Target, an SMI1/KNR4 family protein from Fusobacterium: MVEGKKIIEIKKEIQSILKKKNELFILNNITVDIVTDTLLNYFIVFEKENYFAEIIVGKDEYAPYKFVYFDMIGGNDKIPEILYIWFDNEETTIQDIIENINKALDYFITY

Starting minibinder: SKAKKIVLNFLESRKEVNPIAAVLLELYDKYGGKDEDASLKEFSERFPGDEEAAIYWNIFRILFIN

Backbone model:
């Protein structure tokens, strides 16, 4: 229950970030696909030209993150590379999540 | 989708030198992206407590979601 409340709160904050950046996604020809959207799980995929990024929100026993994970991959059609990784841990506050997800998305948008 | 193409190219280009990439491709071939739970169970048993493997699973999770 306590973790579920945190996941729901984090999901709401990320949804707010996506709403605020929607115009930038459109201007930069970025497609946004919400792959999973359940009470406690949120999985979004972002695509532009030769790049893909993803946000994963939830709780998973086989995961490096506590609640939130971001990565960005692409660049070379034959040998794509990991271009960005960020995820939270036990020390990460909700404000830290907001700040780092904004930074990661801005990196993807402008890359 | 482009996402699946990008992640498959990533894994294919590295399968000869990275056993994690090889196993992900093996599981994708075995389950065809139709059973995420079975894929994760088998993957986590092959790489228990492996942080790099856990990162790879999350990067390539899109392959296993139906």
């Amino acid at each position: 229950m306590v973790e579920g409340k945190k996941i729901i709160e984090i999901k709401k904050e990320i949804q707010s970030i996506l709403k605020k950046k929607n115009e930038l996604f459109i201007l930069n020809n970025i497609t946004v696909d919400i792959v999973t959207d359940t009470l406690l799980n949120y999985f979004i995929v972002f695509e532009k030209e030769n790049y893909f990024a993803e946000i994963i929100v939830g709780k998973d026993e086989y995961a490096p993150y506590k609640f939130v994970y971001f990565d960005m991959i692409g660049g070379n059609d034959k040998i794509p590379e990991i271009l960005y990784i960020w995820f939270d841990n036990e020390e990460t506050t909700i404000q830290d999540i907001i700040e780092n997800i904004n930074k990661a998305l801005d990196y993807f948008i402008t890359y | 989708s482009k996402a699946k193409k990008i992640v498959l190219n990533f894994l294919e280009s590295r399968k000869e030198v990275n056993p994690i990439a090889a196993v992900l491709l093996e599981l994708y071939d075995k389950y065809g992206g139709k059973d995420e739970d079975a894929s994760l169970k088998e993957f986590s048993e092959r790489f228990p407590g492996d942080e790099e493997a856990a990162i790879y699973w999350n990067i390539f999770r899109i392959l296993f979601i139906n």

The site was a sheet and its flanking loops. Binder helix 1 lay against target F52, I73 and P80, helix 4 crossed target F43, I56 and D71, and helix 3 met target Y62. All structures and binding outcomes here were computed, and none was measured experimentally.

## Variant 1

R14->N + S44->M replaced an arginine hydrogen-bonded to the target's P80 backbone and a serine against target Y62. Predicted binding seemed weaker than for the start, which remained the working design. M44 touched target E61 and Y62, but N14 had no steady partner, probably being too short to reach.

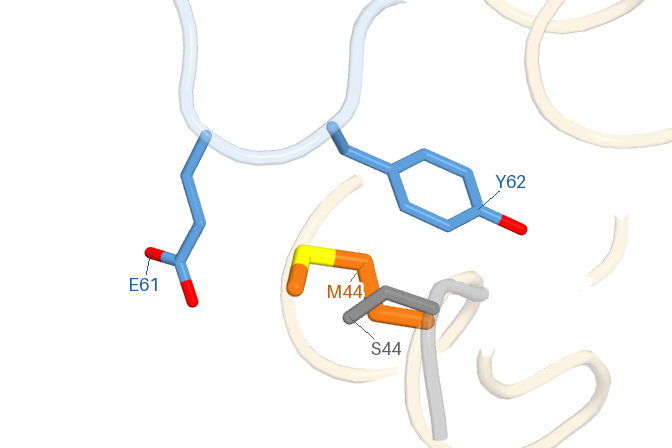
S44->M beside target E61 and Y62, with the old side chain gray, the new one orange and target residues blue. Each close-up shows one of several predicted models, with close polar atoms joined by dashes; the text counts only contacts that most of the models share.

## Variant 2

I6->M + I59->Q + I65->Y changed isoleucines touching, respectively, target Y51/I73/P80, D71/I73/I82 and V35/F43. Binding was expected to be far poorer. No reliable pose emerged, so contacts could not identify the cause.

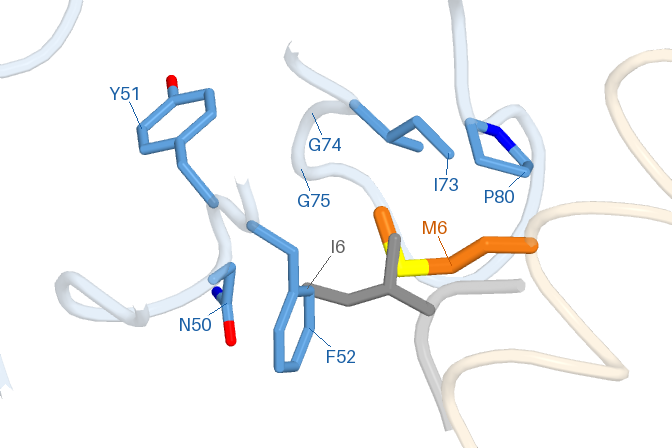
I6->M among target Y51, F52, I73 and P80.

## Variant 3

Before A3->E + L40->Q, A3 touched target E47 and F52, with a backbone hydrogen bond to E47, while L40 met target Y62. Predicted affinity diminished. Q40 bonded to target D60, but E3 lost the backbone bond and sat near acidic target D33 and E47, suggesting repulsion.

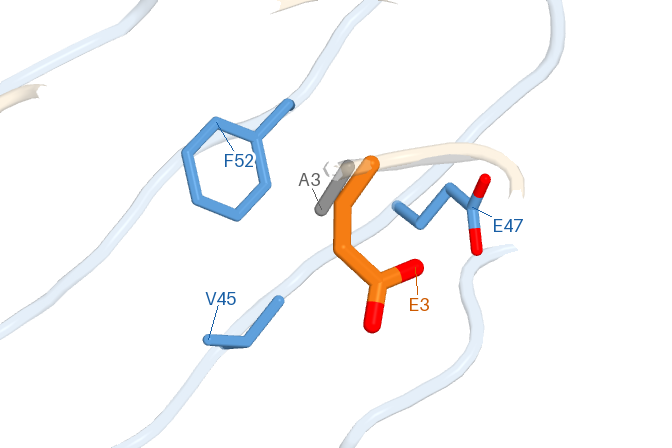
A3->E beside target V45, E47 and F52.

## Variant 4

F47->Y + I59->N + R61->L altered a residue backbone-bonded to target Y62, the isoleucine over target I73, and the arginine salt-bridged to target D60. Modelled binding looked far weaker. The binder could not be placed confidently, though leucine necessarily gave up the salt bridge.

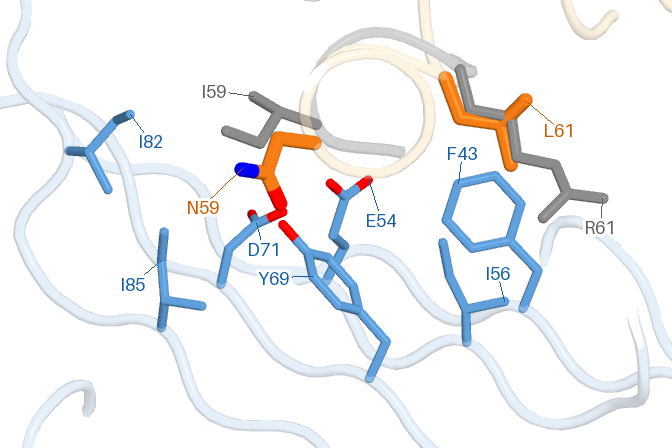
I59->N + R61->L laid onto the earlier pose, near target F43, I56 and D71.

## Variant 5

Before F10->L + D50->F + I65->E, F10 covered target P80, E81 and I82, D50 grazed target Y62, and I65 met target V35 and F43. Binding was predicted to be poorer. F50 and E65 kept those partners, but L10 traded target E81 for I73 and binder R14 lost its hydrogen bond, perhaps loosening helix 1.

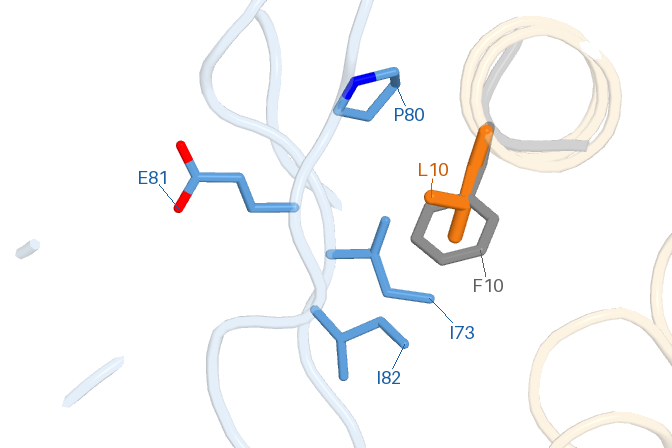
F10->L against target I73, P80, E81 and I82.

## Variant 6

S1->W + I59->N changed a serine that only brushed target E47 and the isoleucine on target D71, I73 and I82. Computed affinity fell sharply, with no dependable pose. Burying a polar amide at 59 was a plausible cost, though the tryptophan could have contributed.

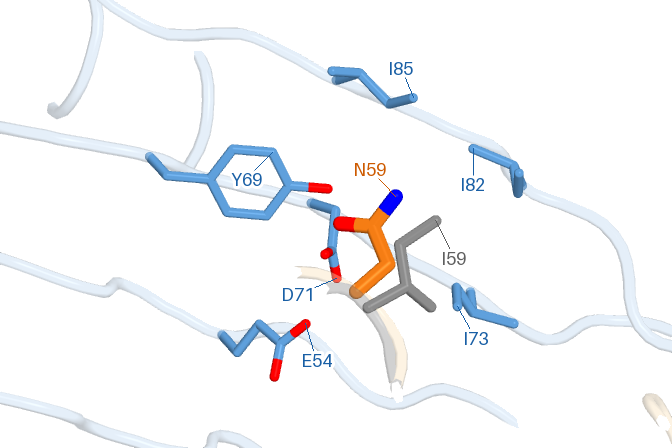
I59->N laid onto the earlier pose, near target D71, I73 and I82.

## Variant 7

F10->Y + I59->V altered two residues that both touched target I82. Predicted binding seemed level with the working design, which was kept. Y10 held its contacts and added target I73, while V59 retained only target I82. The tyrosine may have compensated for the smaller valine.

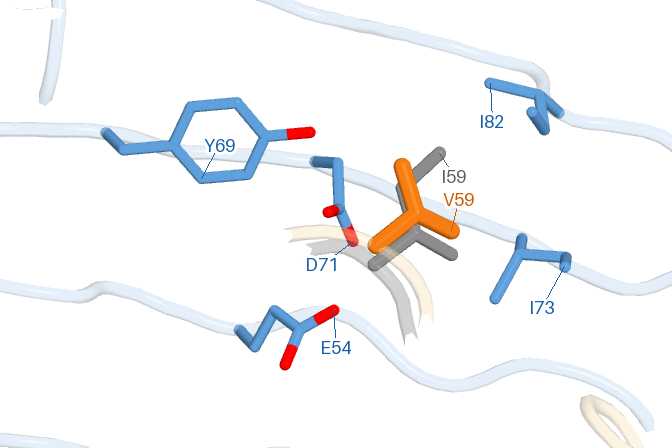
I59->V near target D71, I73 and I82.

## Variant 8

I55->Y + R61->N replaced an isoleucine on target P64 and F87 and the arginine paired with target D60. Binding was expected to be much poorer. Without a trustworthy pose, crowding at 55 and the missing charge were only possible explanations.

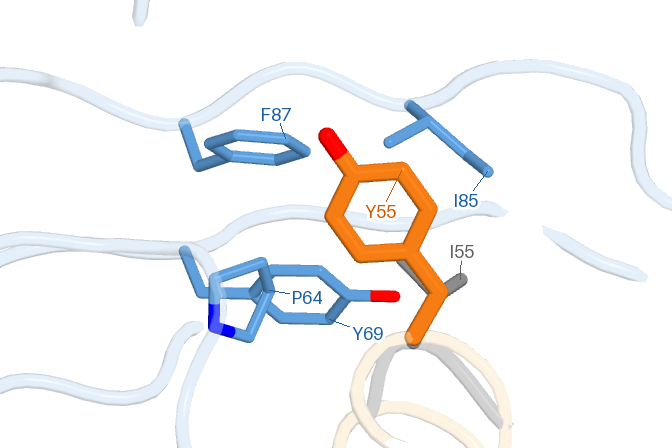
I55->Y laid onto the earlier pose, near target P64, I85 and F87.

## Variant 9

F10->V + D50->L + R61->E changed the ring over target P80 to I82, a marginal contact with target Y62, and the partner of target D60. Modelled affinity declined. V10 reached only target I73 and P80, L50 stayed peripheral, and E61 faced the like-charged D60. Repulsion and thinner packing probably both mattered.

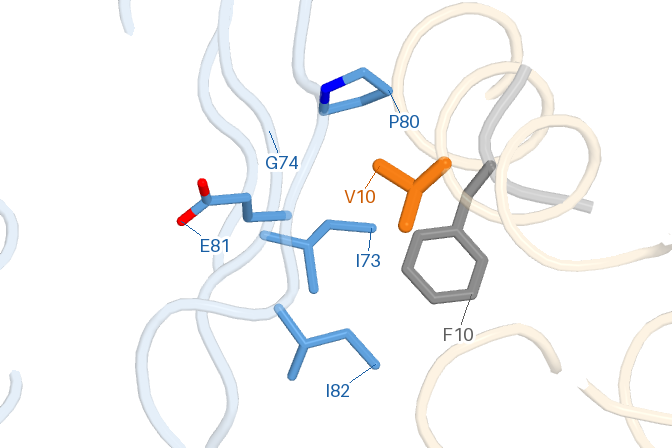
F10->V near target I73, P80 and I82.

## Variant 10

Before V7->F + N9->K, V7 touched target F52, while N9 lay on target P80 and bonded to the target's D77 backbone. Predicted binding seemed stronger, and this became the working design. K9 kept the same partners, whereas F7 spanned target F52 and I73, suggesting better filling of that hydrophobic patch. Helix 4 contacts also shifted.

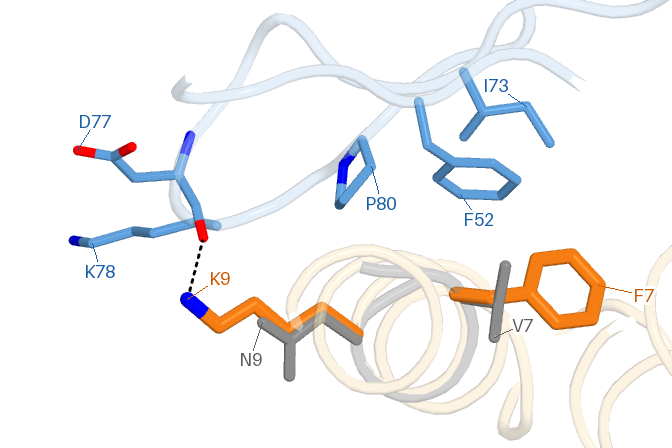
V7->F + N9->K with target F52, I73, D77 and P80.

## Variant 11

K2->E + A3->T + I59->Y changed a lysine skimming target E47 to E49, the alanine bonded to target E47, and an isoleucine now on target F52, E54, D71 and I73. Binding was predicted to be far poorer. The pose was uncertain, but an acid beside glutamates and extra bulk were both plausible liabilities.

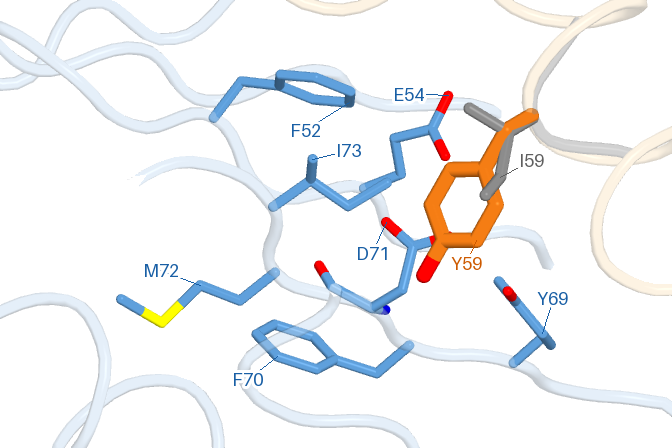
I59->Y laid onto the earlier pose, near target F52, E54, D71 and I73.

## Variant 12

Before F43->I + I62->M, binder F43 touched target Y62, and binder I62 touched target F43, E54 and I56. Computed affinity was retained, and neither substitution was carried forward. I43 kept its partner and M62 lost only target E54, so similar hydrophobic side chains apparently sufficed.

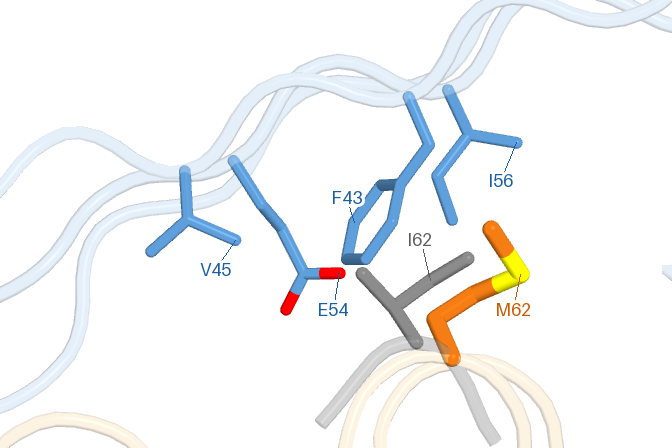
I62->M over target F43, V45, E54 and I56.

## Variant 13

A3->L + F47->V + I59->V altered the residues backbone-bonded to target E47 and Y62, plus the isoleucine over target I73. Modelled binding looked much weaker, with no convincing pose. Valine at 59 had been tolerated alongside Y10, which tentatively pointed to positions 3 or 47.

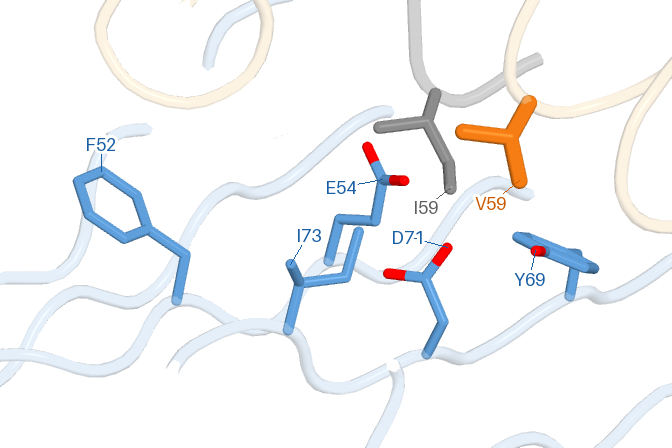
I59->V near target F52, E54, D71 and I73.

## Variant 14

Before K9->N + K34->D + N58->A, K9 contacted target D77 and P80, K34 had no lasting target contact, and N58 hydrogen-bonded to target Y65 and the Y62 backbone. Binding was expected to be better, and all three entered the working design. N9 kept its partners, D34 stayed free, and A58 only grazed target I56 and Y65. Binder A54 gained target P64 and binder R61 gained target F43, so alanine may have let helix 4 settle, though no substitution was isolated.

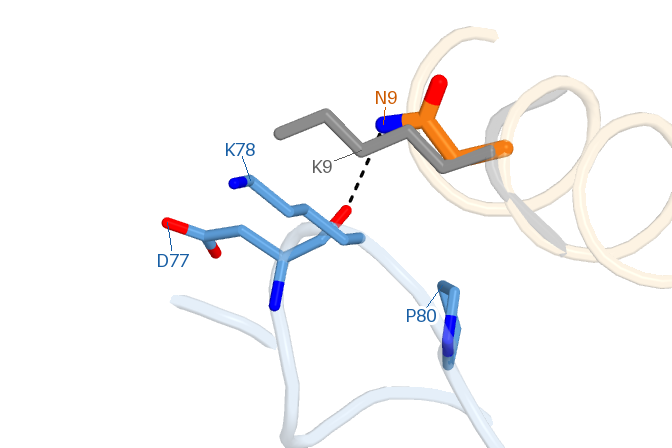
K9->N beside target D77, K78 and P80.

## Variant 15

I6->W + F7->W + L63->H changed three residues touching target F52 and, respectively, target Y51/P80, I73 and V45. Predicted affinity dropped steeply. W6 reached along target G74 to D77, W7 left F52, H63 disengaged, and binder A3 lost its backbone bond. The tryptophans probably displaced helix 1.

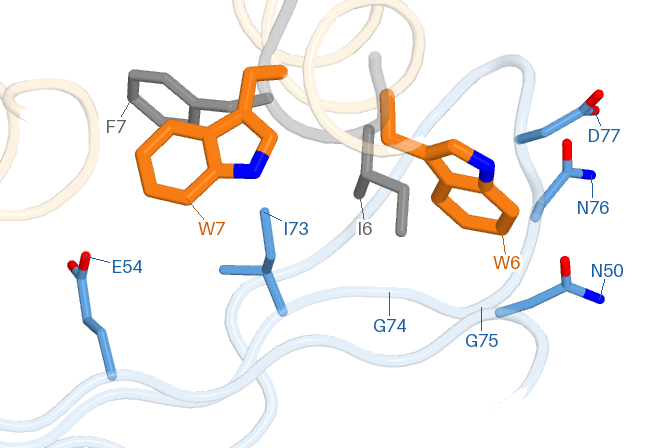
I6->W + F7->W near target N50, I73, G74 and D77.

## Variant 16

A3->L + I6->V replaced the alanine on target E47 and F52 and the isoleucine on target Y51, F52 and P80. Computed binding seemed weaker. L3 met target V45, F52 and E54, and V6 traded target Y51 for I73. The hydrogen bonds from binder positions 2 and 3 to target E49 and E47 disappeared, suggesting that leucine shifted the helix tip.

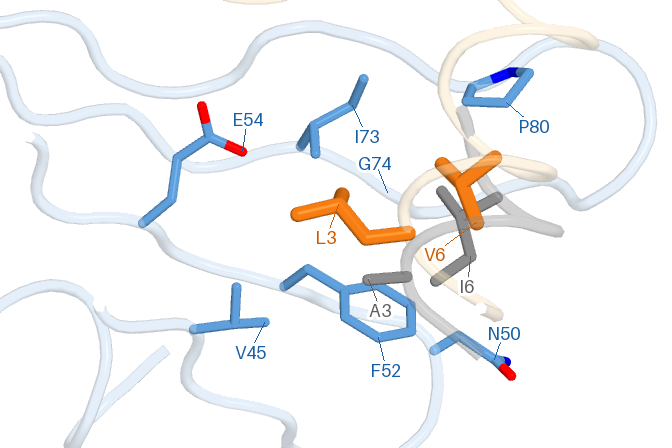
A3->L + I6->V with target V45, F52, I73 and P80.

## Variant 17

Before R14->D + A53->K + A58->Q, R14 bonded to the target's P80 backbone, A53 brushed target Y62, and A58 skimmed target I56 and Y65. Binding was predicted to be far poorer. Q58 reached target P64 and Y69, but D14 and K53 had no steady partners, and binder N9 and S13 lost contacts. Aspartate's side chain cannot donate arginine's hydrogen bond, which likely loosened helix 1.

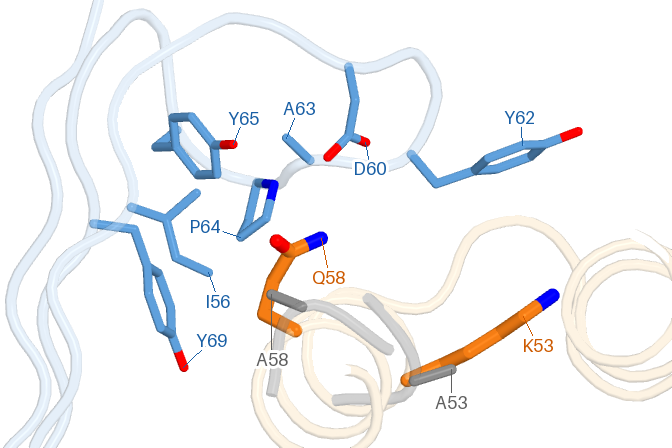
A53->K + A58->Q near target Y62, P64, Y65 and Y69.

## What the predictions favored

The best design was variant 14, with far stronger predicted binding than the start. Its net substitutions were V7->F + K34->D + N58->A.

Final sequence: SKAKKIFLNFLESRKEVNPIAAVLLELYDKYGGDDEDASLKEFSERFPGDEEAAIYWAIFRILFIN

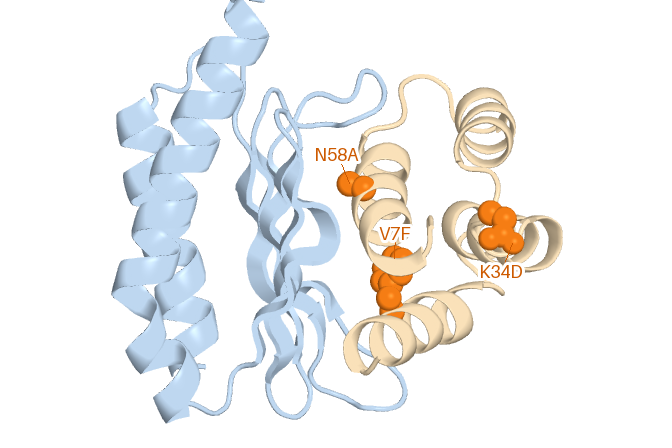
The final complex, with the target pale blue, the binder pale orange and side chains that differ from the start as orange spheres.

The predictions favored hydrophobic coverage of target F52, I73, P80 and I82 by binder I6, F7, an aromatic residue at 10 and an aliphatic one at 59. Binder I55, I62 and L63 extended that surface, while helix 3 packed against target Y62. Alanine appeared to suit binder positions 3 and 58. Around the edge, binder K2, N9 and R14 bonded to target backbone, and R61 paired with target D60.

The changes to avoid were acids at binder positions 2, 3 or 61, replacement of R14 or R61, polar or bulky residues at 59, larger residues at 3, and paired tryptophans at 6 and 7. Each came with other substitutions, so these warnings remained inferences from combined changes.